Researcher: The target is a transcriptional regulator from Flavobacteriales, a protein that helps control which genes are read, and the chain shown may be only one of its domains. Target sequence: MALVEKLGVHLENREQLAPVAARILSYIILTGKKGSTFEDLVTILCASKSTISTHLNHLQDLNKIQYFTKVGDRKKVFYHKKRYHNSAYG

The binder is a nanobody, a single antibody domain that makes contact mainly through its three CDR loops. Starting binder sequence: QVQLQESGGGLVQAGGSLRLSCTYSGQRSRIFLLGWFRQAPGKERETVATIFVLDGGTQYADAVKGRFTISRDNAKDTVYLEMNSLKPEDTAVYYCASPVVKRGGSPTLNWGQGTQVTVSS

Computed backbone of the complex, before any changes:
């Protein structure tokens, strides 16, 4: 959890995100390929469903996250989108 | 293992104030956030306020904005909920909680025992 907070504080400052939004994004990044469900985010952030939904929509609008749906589960699984256009590598 | 202990509940007149405390302890009492929740009889437990312990960022439920203030004292490993302008609908058992992520599992909440707040008219 210390890494979630450290990255979250960095994202809050660099991306100018609200504290909750920054921690959502941080948690999603650190879960990697598994992604994070809506319910897991509600639990880990101790926030209302409406608050989490609002910040997830905002992060999608900013093109920071996307989701997929697991077969047979119908739950959205959120994951981090890479931004290749800003790569410094050739 | 983190242990949470609430205190400060009681009976208060409408319009009055109370200050709740949540002290966290344990061998590795490192928490990154703490949430206050409340549960009125026959209702679901709901989020009241959240604080990120390391940087002090906060979030409030709409029903308590402007009346409640969550704060921290990291030297005492304590988080407070200062409740002003209390209304009868604020009557509930108030709980503090912090998230726990077990290896290989989904996050869960580590709950305190709760403290009763009763607001009479």

Both chains are numbered straight along the sequence as shown. Where on the target does the binder sit?

Modeller: Mostly on helices. The target's Glu5 and Val9 lie on one stretch, Pro19, Val20 and Arg23 on another, and Asp40, Thr43, Ile44 and Leu45 on a third, with Met1 and Cys46 in loops beside them. So the site mixes greasy patches with both acidic and basic groups. In the starting model, CDR1 offers Phe32 and Leu33, CDR2 offers Phe52, Leu54 and Asp55, and CDR3 offers Pro99, Val101, Ser106, Pro107 and Leu109. All these structures are computed, and each change in binding reflects how a structure prediction model scores that variant's interface; nothing here is measured.

Researcher: The first round makes two substitutions in CDR2: Phe52 to Leu and Leu54 to Ile. How does the pair fare?

Modeller: It scores below the starting design, which stays the current lead. Phe52 lies against the target's Pro19, Val20, Arg23 and Leu45, while Leu54 rests on Glu5. The variant can't be placed with confidence, so its new contacts are unknown. Perhaps Leu52, nonpolar but without a ring, covers that patch less well; the round can't separate it from Ile54.

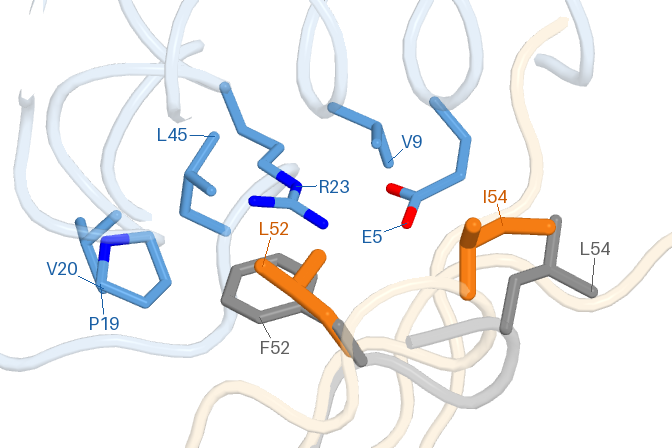
Phe52 to Leu and Leu54 to Ile (old gray, new orange), laid onto the earlier design's pose, with target residues including Pro19, Val20, Arg23 and Leu45 in blue. Throughout, dashed lines are the polar contacts of just the one model drawn; the description keeps to bonds found in a majority of the models.

Researcher: Next come Asp55 to Gly in CDR2 and Ser106 to Arg in CDR3. What do they do?

Modeller: Together they are predicted to be helpful, and the variant becomes the current lead. Asp55 pairs with the target's Arg23 but also sits near two like charges, Glu5 and Glu12. Gly55 gives up that pairing and makes a hydrogen bond from its backbone to Glu5. At 106, Ser's hydrogen bond to Asp40 gives way to a salt bridge from Arg. Relief from acidic crowding and a new charge pair are both plausible reasons, but neither substitution is tested alone. The binder's Thr47 and Thr50 lose contacts at Ala47 and Cys46.

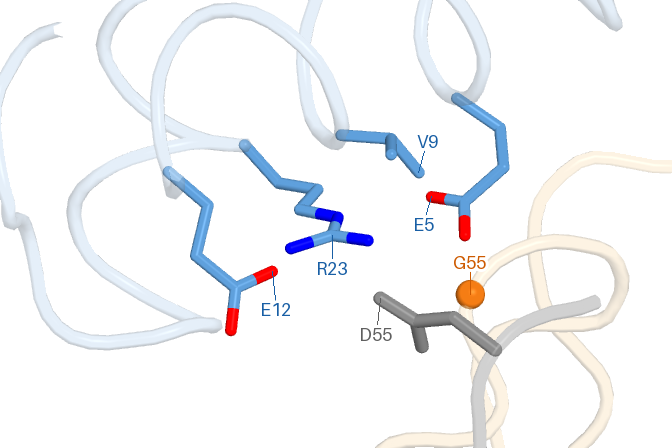
Asp55 to Gly, with the target's Glu5, Val9, Glu12 and Arg23 drawn.

Researcher: From that lead, the third round tries Leu33 to Glu in CDR1, with Arg106 to Met and Leu109 to Phe in CDR3.

Modeller: This one is expected to hurt badly, so the current lead stands. Leu33 touches the target's Leu45 and Cys46, Arg106 pairs with Asp40, and Leu109 leans on Thr43. No reliable placement emerges for the variant. One likely factor is charge: Glu33 brings one to a nonpolar contact, and Met106 removes one that has a partner. Phe109 can't be judged separately.

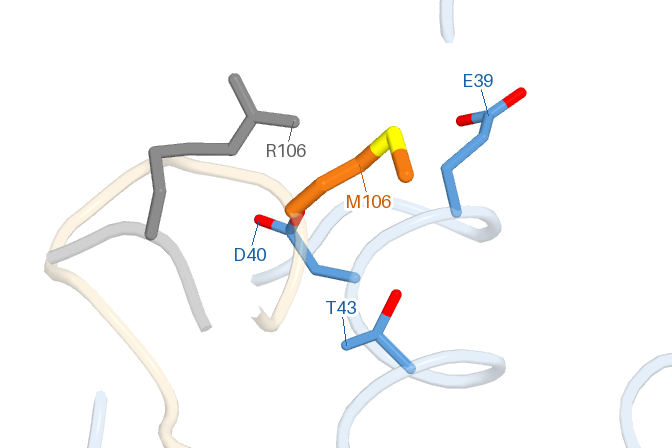
Arg106 to Met, laid onto the earlier design's pose, with the target's Glu39, Asp40 and Thr43 drawn.

Researcher: What about Ser29 to Thr in CDR1 together with Thr108 to Tyr in CDR3?

Modeller: The pair is predicted to be harmless, scoring level with the current lead, which is kept. Residue 29 has no steady contact with the target before or after. Residue 108 only grazes Thr43, as Thr and as Tyr alike. With so little touching at either position, a flat result is unsurprising.

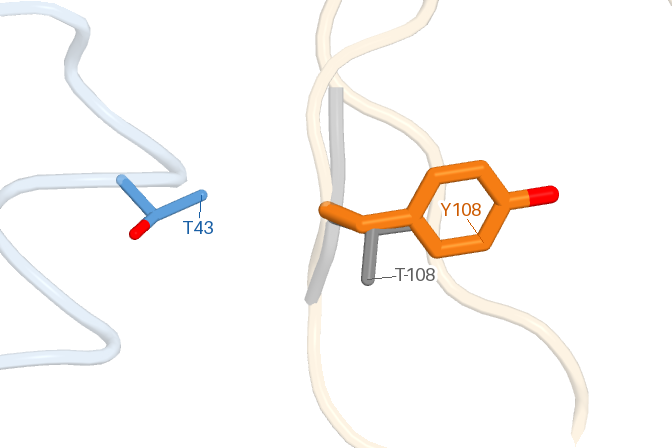
Thr108 to Tyr, with the target's Thr43 drawn.

Researcher: Then Gly56 to Asn in CDR2 and Pro99 to Met in CDR3?

Modeller: Far below the current lead, which doesn't change. Gly56 is just within reach of the target's Glu5, and Pro99 sits on Ile44. The variant has no trustworthy pose. Met is nonpolar like Pro, so lost greasiness isn't an obvious cause; Met's longer, more flexible side chain may suit the spot less. Asn56 could equally be to blame.

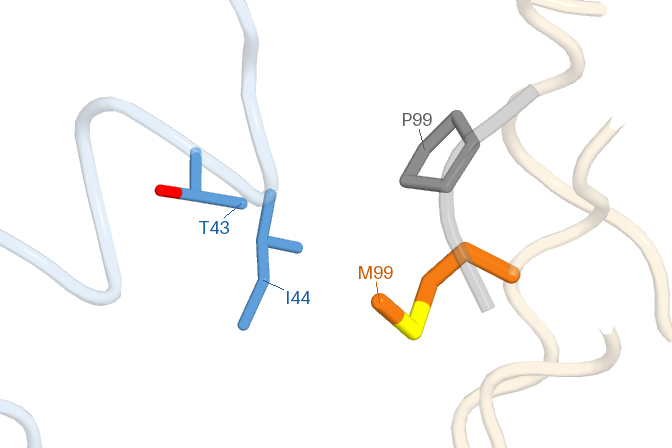
Pro99 to Met, with the target's Thr43 and Ile44 drawn.

Researcher: The sixth round has three: Phe52 to Trp and Gly55 to Leu in CDR2, and Pro99 to Ser in CDR3.

Modeller: They are predicted to be harmful, by a wide margin, and the current lead remains. There, Phe52 covers the target's Glu5, Pro19, Val20, Arg23 and Leu45, Gly55 hydrogen-bonds to Glu5 through its backbone, and Pro99 meets Ile44. The variant's pose is too uncertain to read. Trp52 keeps an aromatic ring but is bulkier, and Leu55 adds a side chain where there was none, so crowding is one possible reason.

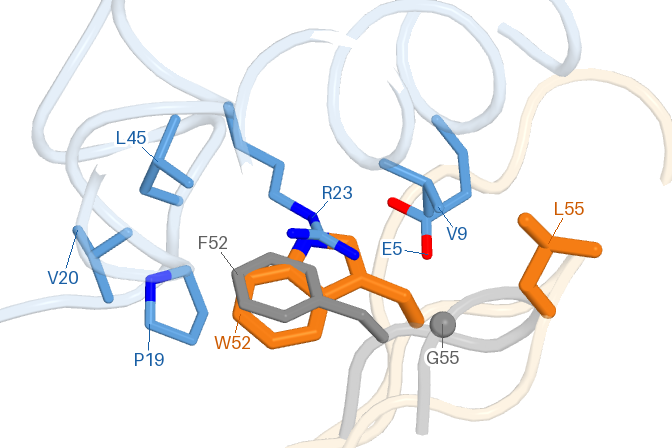
Phe52 to Trp and Gly55 to Leu, with target residues including Glu5, Val20, Arg23 and Leu45 drawn.

Researcher: And Leu33 to Trp in CDR1 with Phe52 to Gln in CDR2?

Modeller: That scores far below the current lead, so nothing is carried forward. Leu33 touches the target's Leu45 and Cys46; Phe52 spans the patch from Glu5 to Leu45. Again the model finds no placement it trusts. Gln is polar and has no ring, a poor match for Phe's largely nonpolar surroundings, though Trp33 may share the blame.

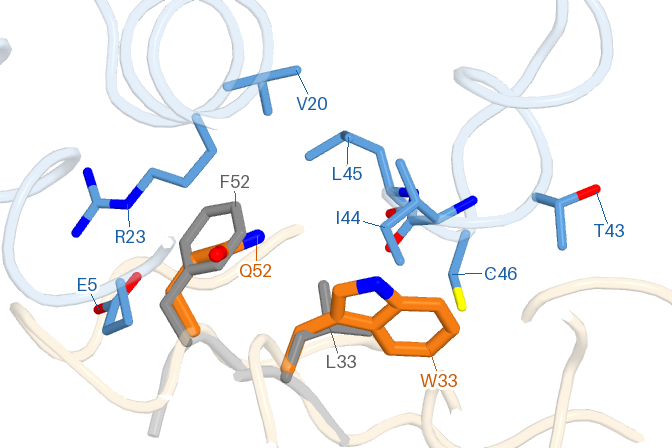
Leu33 to Trp and Phe52 to Gln, laid onto the earlier design's pose, with target residues including Val20, Ile44, Leu45 and Cys46 drawn.

Researcher: Round eight puts Lys at 52 in place of Phe, and His at 106 in place of Arg.

Modeller: The score is about the same as the current lead's, which is retained, but the binder docks differently. Lys52 hydrogen-bonds to the backbone of the target's Ile44 and lies along that residue. His106 bonds to the backbone of Glu15 and touches Leu17, away from Asp40. Since the whole pose shifts, the tie doesn't show that Lys can replace Phe in the original arrangement.

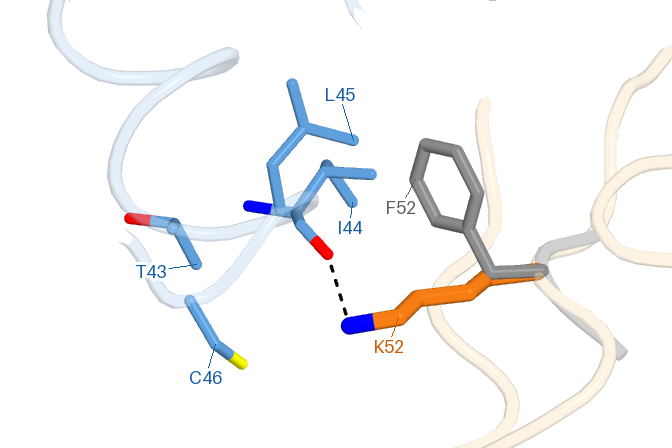
Phe52 to Lys, with the old binder laid onto the new pose and the target's Thr43, Ile44, Leu45 and Cys46 drawn.

Researcher: Now Ser29 to Thr and Arg30 to Ser in CDR1, with Gly57 to Ala in CDR2.

Modeller: This trio scores above the current lead and replaces it. The clearest new contact is Ala57 against the target's Pro19, where Gly57 had no steady partner. Thr29 now brushes Ala2, and Ser30 lightly meets Met1 and Ala2, where Arg30 skimmed Ala2 alone. A small nonpolar group beside Pro19 is a reasonable explanation, but the three substitutions aren't separated.

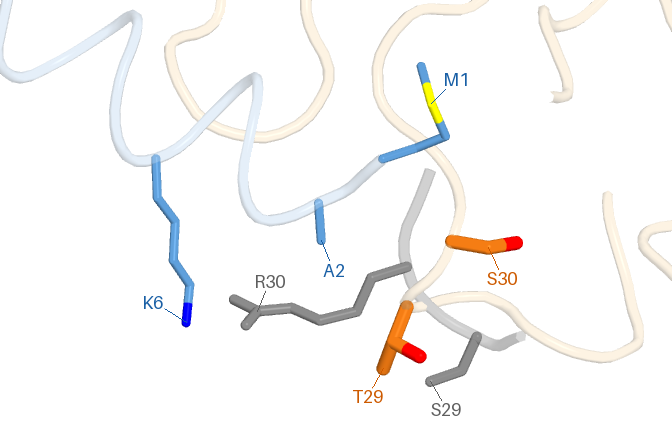
Ser29 to Thr and Arg30 to Ser, with the target's Met1, Ala2 and Lys6 drawn.

Researcher: Starting from there, what if CDR2 takes Leu54 to Ala and Gly55 to Lys?

Modeller: The pair is expected to hurt, and by a lot; the current lead holds. The binder shifts to a different pose. Leu54 had rested on the target's Glu5 and Lys6, while Ala54 finds no steady contact. Gly55's backbone bond to Glu5 is gone, and Lys55 lies against Cys46 instead. Ala's smaller nonpolar surface may be part of the loss.

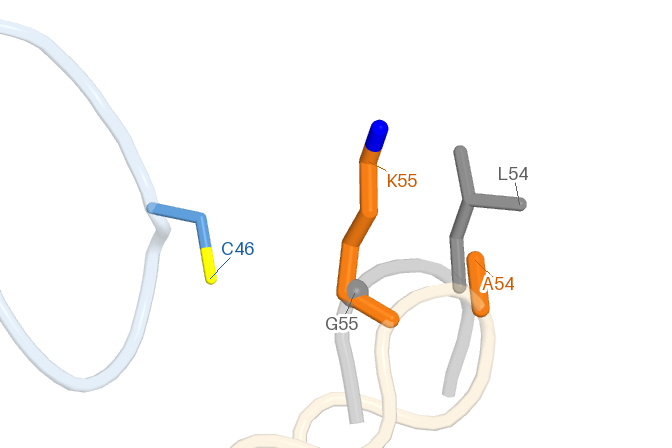
Leu54 to Ala and Gly55 to Lys, with the old binder laid onto the new pose and the target's Cys46 drawn.

Researcher: Another three: Phe52 to Leu, Leu54 to Tyr, and Pro107 to Lys in CDR3.

Modeller: Predicted to be strongly harmful, so the current lead is unchanged. The side chains at 52 and 54 keep their earlier partners in the lead, and Pro107 fits against the target's Asp40, Thr43 and Ile44. The variant yields no dependable pose. Lys107 could in principle attract Asp40, but it also sets a charge beside Ile44. The contacts can't say which substitution costs most.

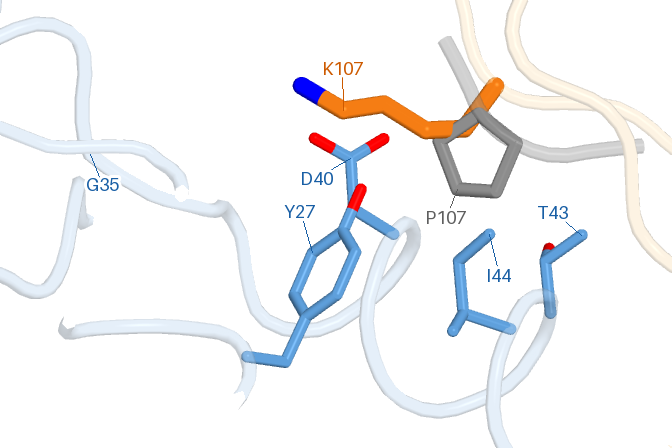
Pro107 to Lys, with target residues including Asp40, Thr43 and Ile44 drawn.

Researcher: How about Phe52 to Ser and Leu54 to Ile, with Val101 to Lys in CDR3?

Modeller: The variant falls far short of the current lead, which survives. Here the new contacts are visible. Ser52 hydrogen-bonds to the target's Glu5 but leaves Pro19, Val20, Arg23 and Leu45. Ile54 stays on Glu5 and loses Lys6. Lys101 moves from Met1 to Tyr27. Thr47 and Pro99 both gain Cys46, without rescuing the score. Ser is probably too small and polar to fill Phe's place.

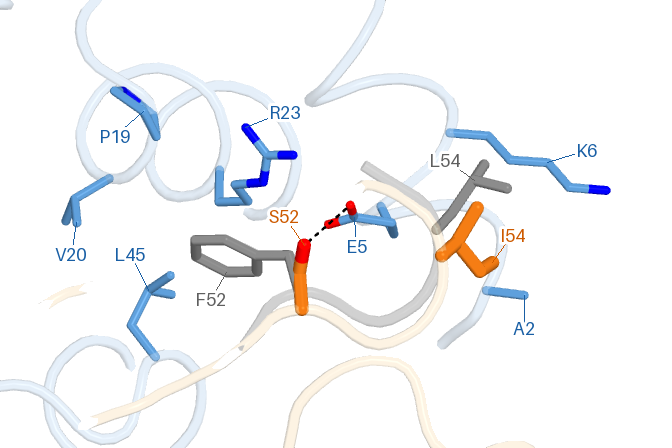
Phe52 to Ser and Leu54 to Ile, with target residues including Glu5, Lys6, Val20 and Leu45 drawn.

Researcher: Round thirteen swaps Phe32 to Leu in CDR1, Phe52 to Tyr in CDR2 and Pro107 to Leu in CDR3.

Modeller: A large drop is predicted, and the current lead stays put. In it, Phe32 reaches the target's Met1, Val4, Glu5, Arg23 and Ile44, so two broad aromatic contacts and Pro107 all change at once. The model offers no confident arrangement for the result. Leu32 lacks a ring and Tyr52 adds a polar hydroxyl; either could matter.

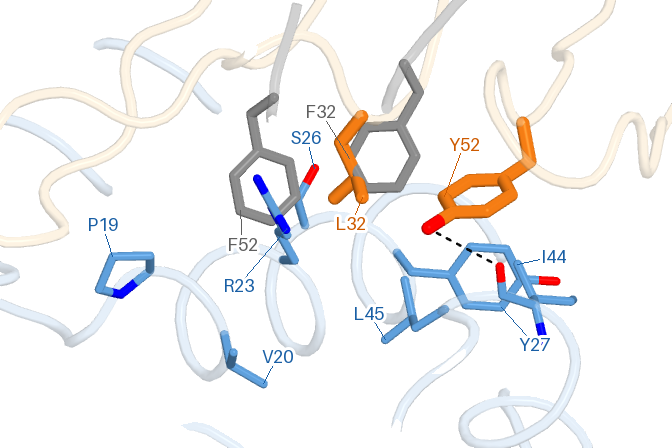
Phe32 to Leu and Phe52 to Tyr, with target residues including Pro19, Arg23, Ile44 and Leu45 drawn.

Researcher: And two in CDR3, Pro99 to His and Arg106 to Thr?

Modeller: Much worse than the current lead, which is kept. His99 actually gains contacts, bonding to the backbone of the target's Thr43 and touching Thr43, Ile44 and Cys46. Thr106, however, has no steady contact, so the salt bridge to Asp40 disappears, along with Arg's proximity to the like-charged Lys75. Phe32, Phe52 and Pro107 also each lose a contact. The missing charge pair is a likely contributor, and more contacts at 99 don't make up for it.

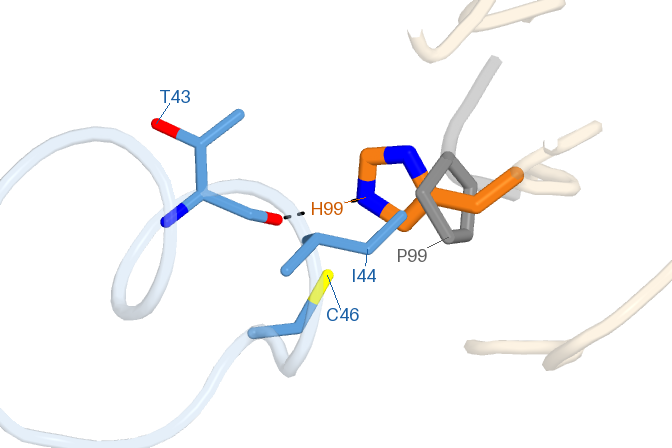
Pro99 to His, with the target's Thr43, Ile44 and Cys46 drawn.

Researcher: The next set looks conservative: Thr29 to Ser, Val53 to Ile in CDR2, and Val101 to Ile.

Modeller: It is nevertheless expected to hurt a great deal, and the current lead goes on. The binder takes a different pose. Ile101 leaves the target's Met1 for Ala22, while residues 29 and 53 lose the slight touches they had on Ala2 and Glu5. The extra bulk of Ile at 101 might disturb the fit, but the contacts don't settle which substitution moves the binder.

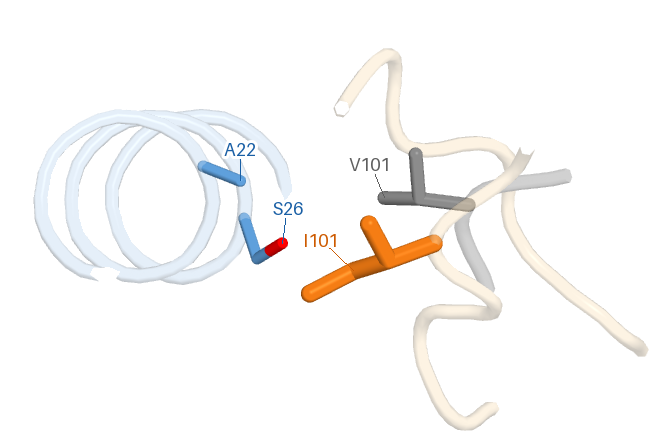
Val101 to Ile, with the old binder laid onto the new pose and the target's Ala22 and Ser26 drawn.

Researcher: What happens with Ser30 to Arg, Leu54 to Phe and Arg106 to His?

Modeller: The outcome is far below the current lead, so none of them is adopted. The pose changes again. Arg30 and Phe54 have no steady target contact, and His106 bonds to the backbone of Glu15 while touching Leu17 and Lys64. As in round eight, His106 appears away from Asp40, but this time the score collapses. The salt bridge is lost in both, so that loss alone doesn't explain the difference.

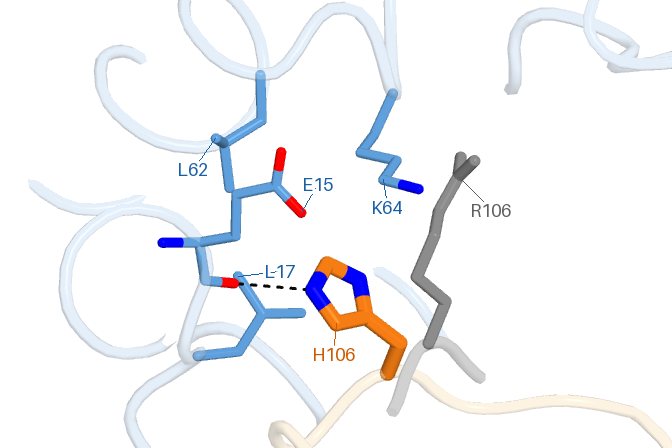
Arg106 to His, with the old binder laid onto the new pose and the target's Glu15, Leu17, Leu62 and Lys64 drawn.

Researcher: Round seventeen pairs Lys102 to Glu with Thr108 to Tyr, both in CDR3.

Modeller: The pair is predicted to be helpful, and it becomes the current lead. The contacts explain little. Residue 102 has no steady partner as Lys or as Glu, and Tyr108 still only skims the target's Thr43. The one gain is nearby, where Val101 now reaches Tyr27 as well as Met1. Thr108 to Tyr made no difference alongside Ser29 to Thr earlier, which hints at Glu102, but the background has changed since.

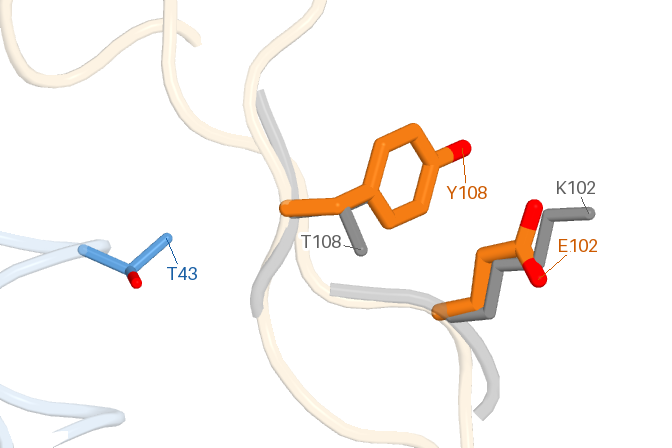
Lys102 to Glu and Thr108 to Tyr, with the target's Thr43 drawn.

Researcher: With that lead, CDR2 gets Phe52 to Tyr, Leu54 to Ile and Gly55 to Arg.

Modeller: They score far below it, and the lead is unaltered. Tyr52 keeps the target's Glu5, Arg23 and Leu45 but loses Pro19 and Val20. Ile54 holds on to Glu5 by packing alone, without Leu54's backbone bond or its contacts with Lys6 and Val9. Arg55 forms a salt bridge with Glu12 and a hydrogen bond to Asn13, yet Gly55's backbone bond to Glu5 is lost. A new charge pair evidently isn't enough in this combination.

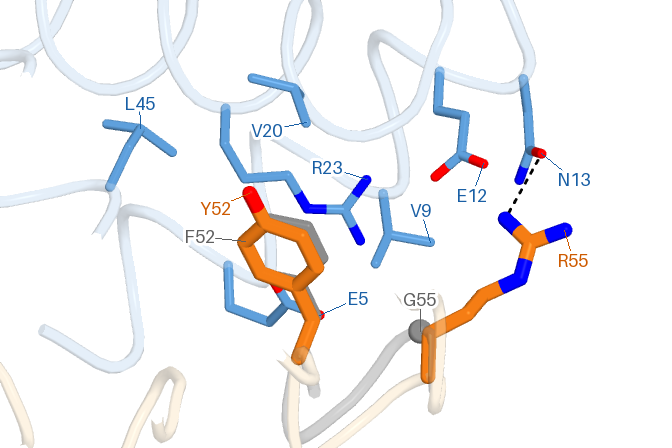
Phe52 to Tyr and Gly55 to Arg, with target residues including Glu5, Glu12, Asn13 and Arg23 drawn.

Researcher: The last round substitutes Leu33 to Phe in CDR1, and Thr50 to Met and Ala57 to Met in CDR2.

Modeller: Strong harm is predicted, and the current lead is left as it was. Leu33 meets the target's Leu45 and Cys46, Thr50 hardly reaches Cys46, and Ala57 lies on Pro19. The variant has no pose worth interpreting. All three newcomers are larger, so crowding is a fair guess, with no way to apportion it.

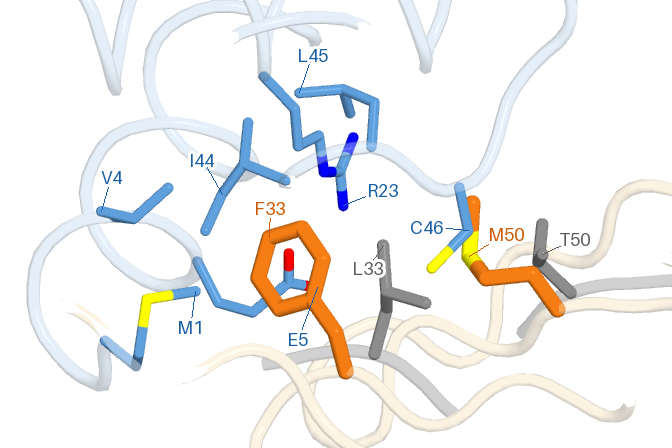
Leu33 to Phe and Thr50 to Met, with target residues including Val4, Ile44, Leu45 and Cys46 drawn.

Researcher: So which design finishes on top?

Modeller: The round seventeen variant. It carries Thr29, Ser30, Gly55, Ala57, Glu102, Arg106 and Tyr108, and it scores far above the starting design, with a confidently predicted interface. Final binder sequence: QVQLQESGGGLVQAGGSLRLSCTYSGQRTSIFLLGWFRQAPGKERETVATIFVLGGATQYADAVKGRFTISRDNAKDTVYLEMNSLKPEDTAVYYCASPVVERGGRPYLNWGQGTQVTVSS

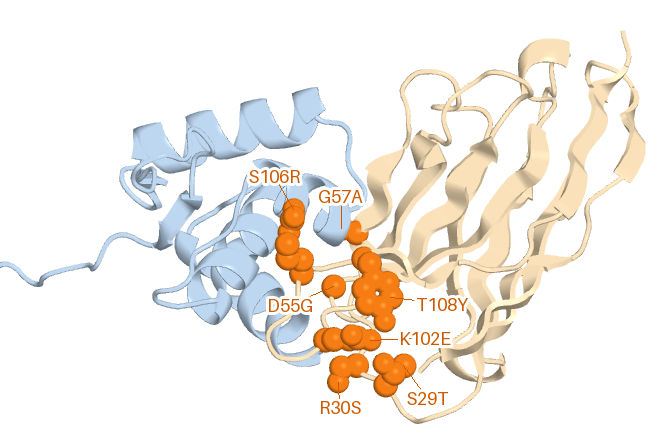
The whole final complex, with the target in pale blue, the binder in pale orange and the side chains that differ from the start as orange spheres.

Researcher: What does this target want from a binder?

Modeller: The predictions favor a nonpolar core with a few well-placed polar contacts. Phe52 is central, lying over the target's Pro19, Val20, Arg23 and Leu45. Leu, Trp, Gln, Ser and Tyr there all come with lower scores, and Lys only ties, in another pose. Phe32 adds a second aromatic contact, and Leu33 suits Leu45 and Cys46 better than the Glu, Trp or Phe variants did. Leu54 is also worth keeping, since Ile, Ala, Tyr and Phe all appear in losing sets.

At 55, the predictions favor Gly, whose backbone bonds to Glu5. Asp sits among like charges, and the sets with Leu, Lys or Arg fare badly. At 57, small Ala fits beside Pro19, while Met arrives in a losing set. In CDR3, Arg106 answers Asp40 with opposite charge, and Pro99, Val101 and Pro107 are best left alone on present evidence.

What to avoid is added bulk at 55 or 57, polar replacements for Phe52, and trading the Arg106 salt bridge for contacts elsewhere. Nearly all of this comes from substitutions made together, so each position's share remains uncertain. Testing them singly would be the natural next step, and whether the final design binds at all is still unknown.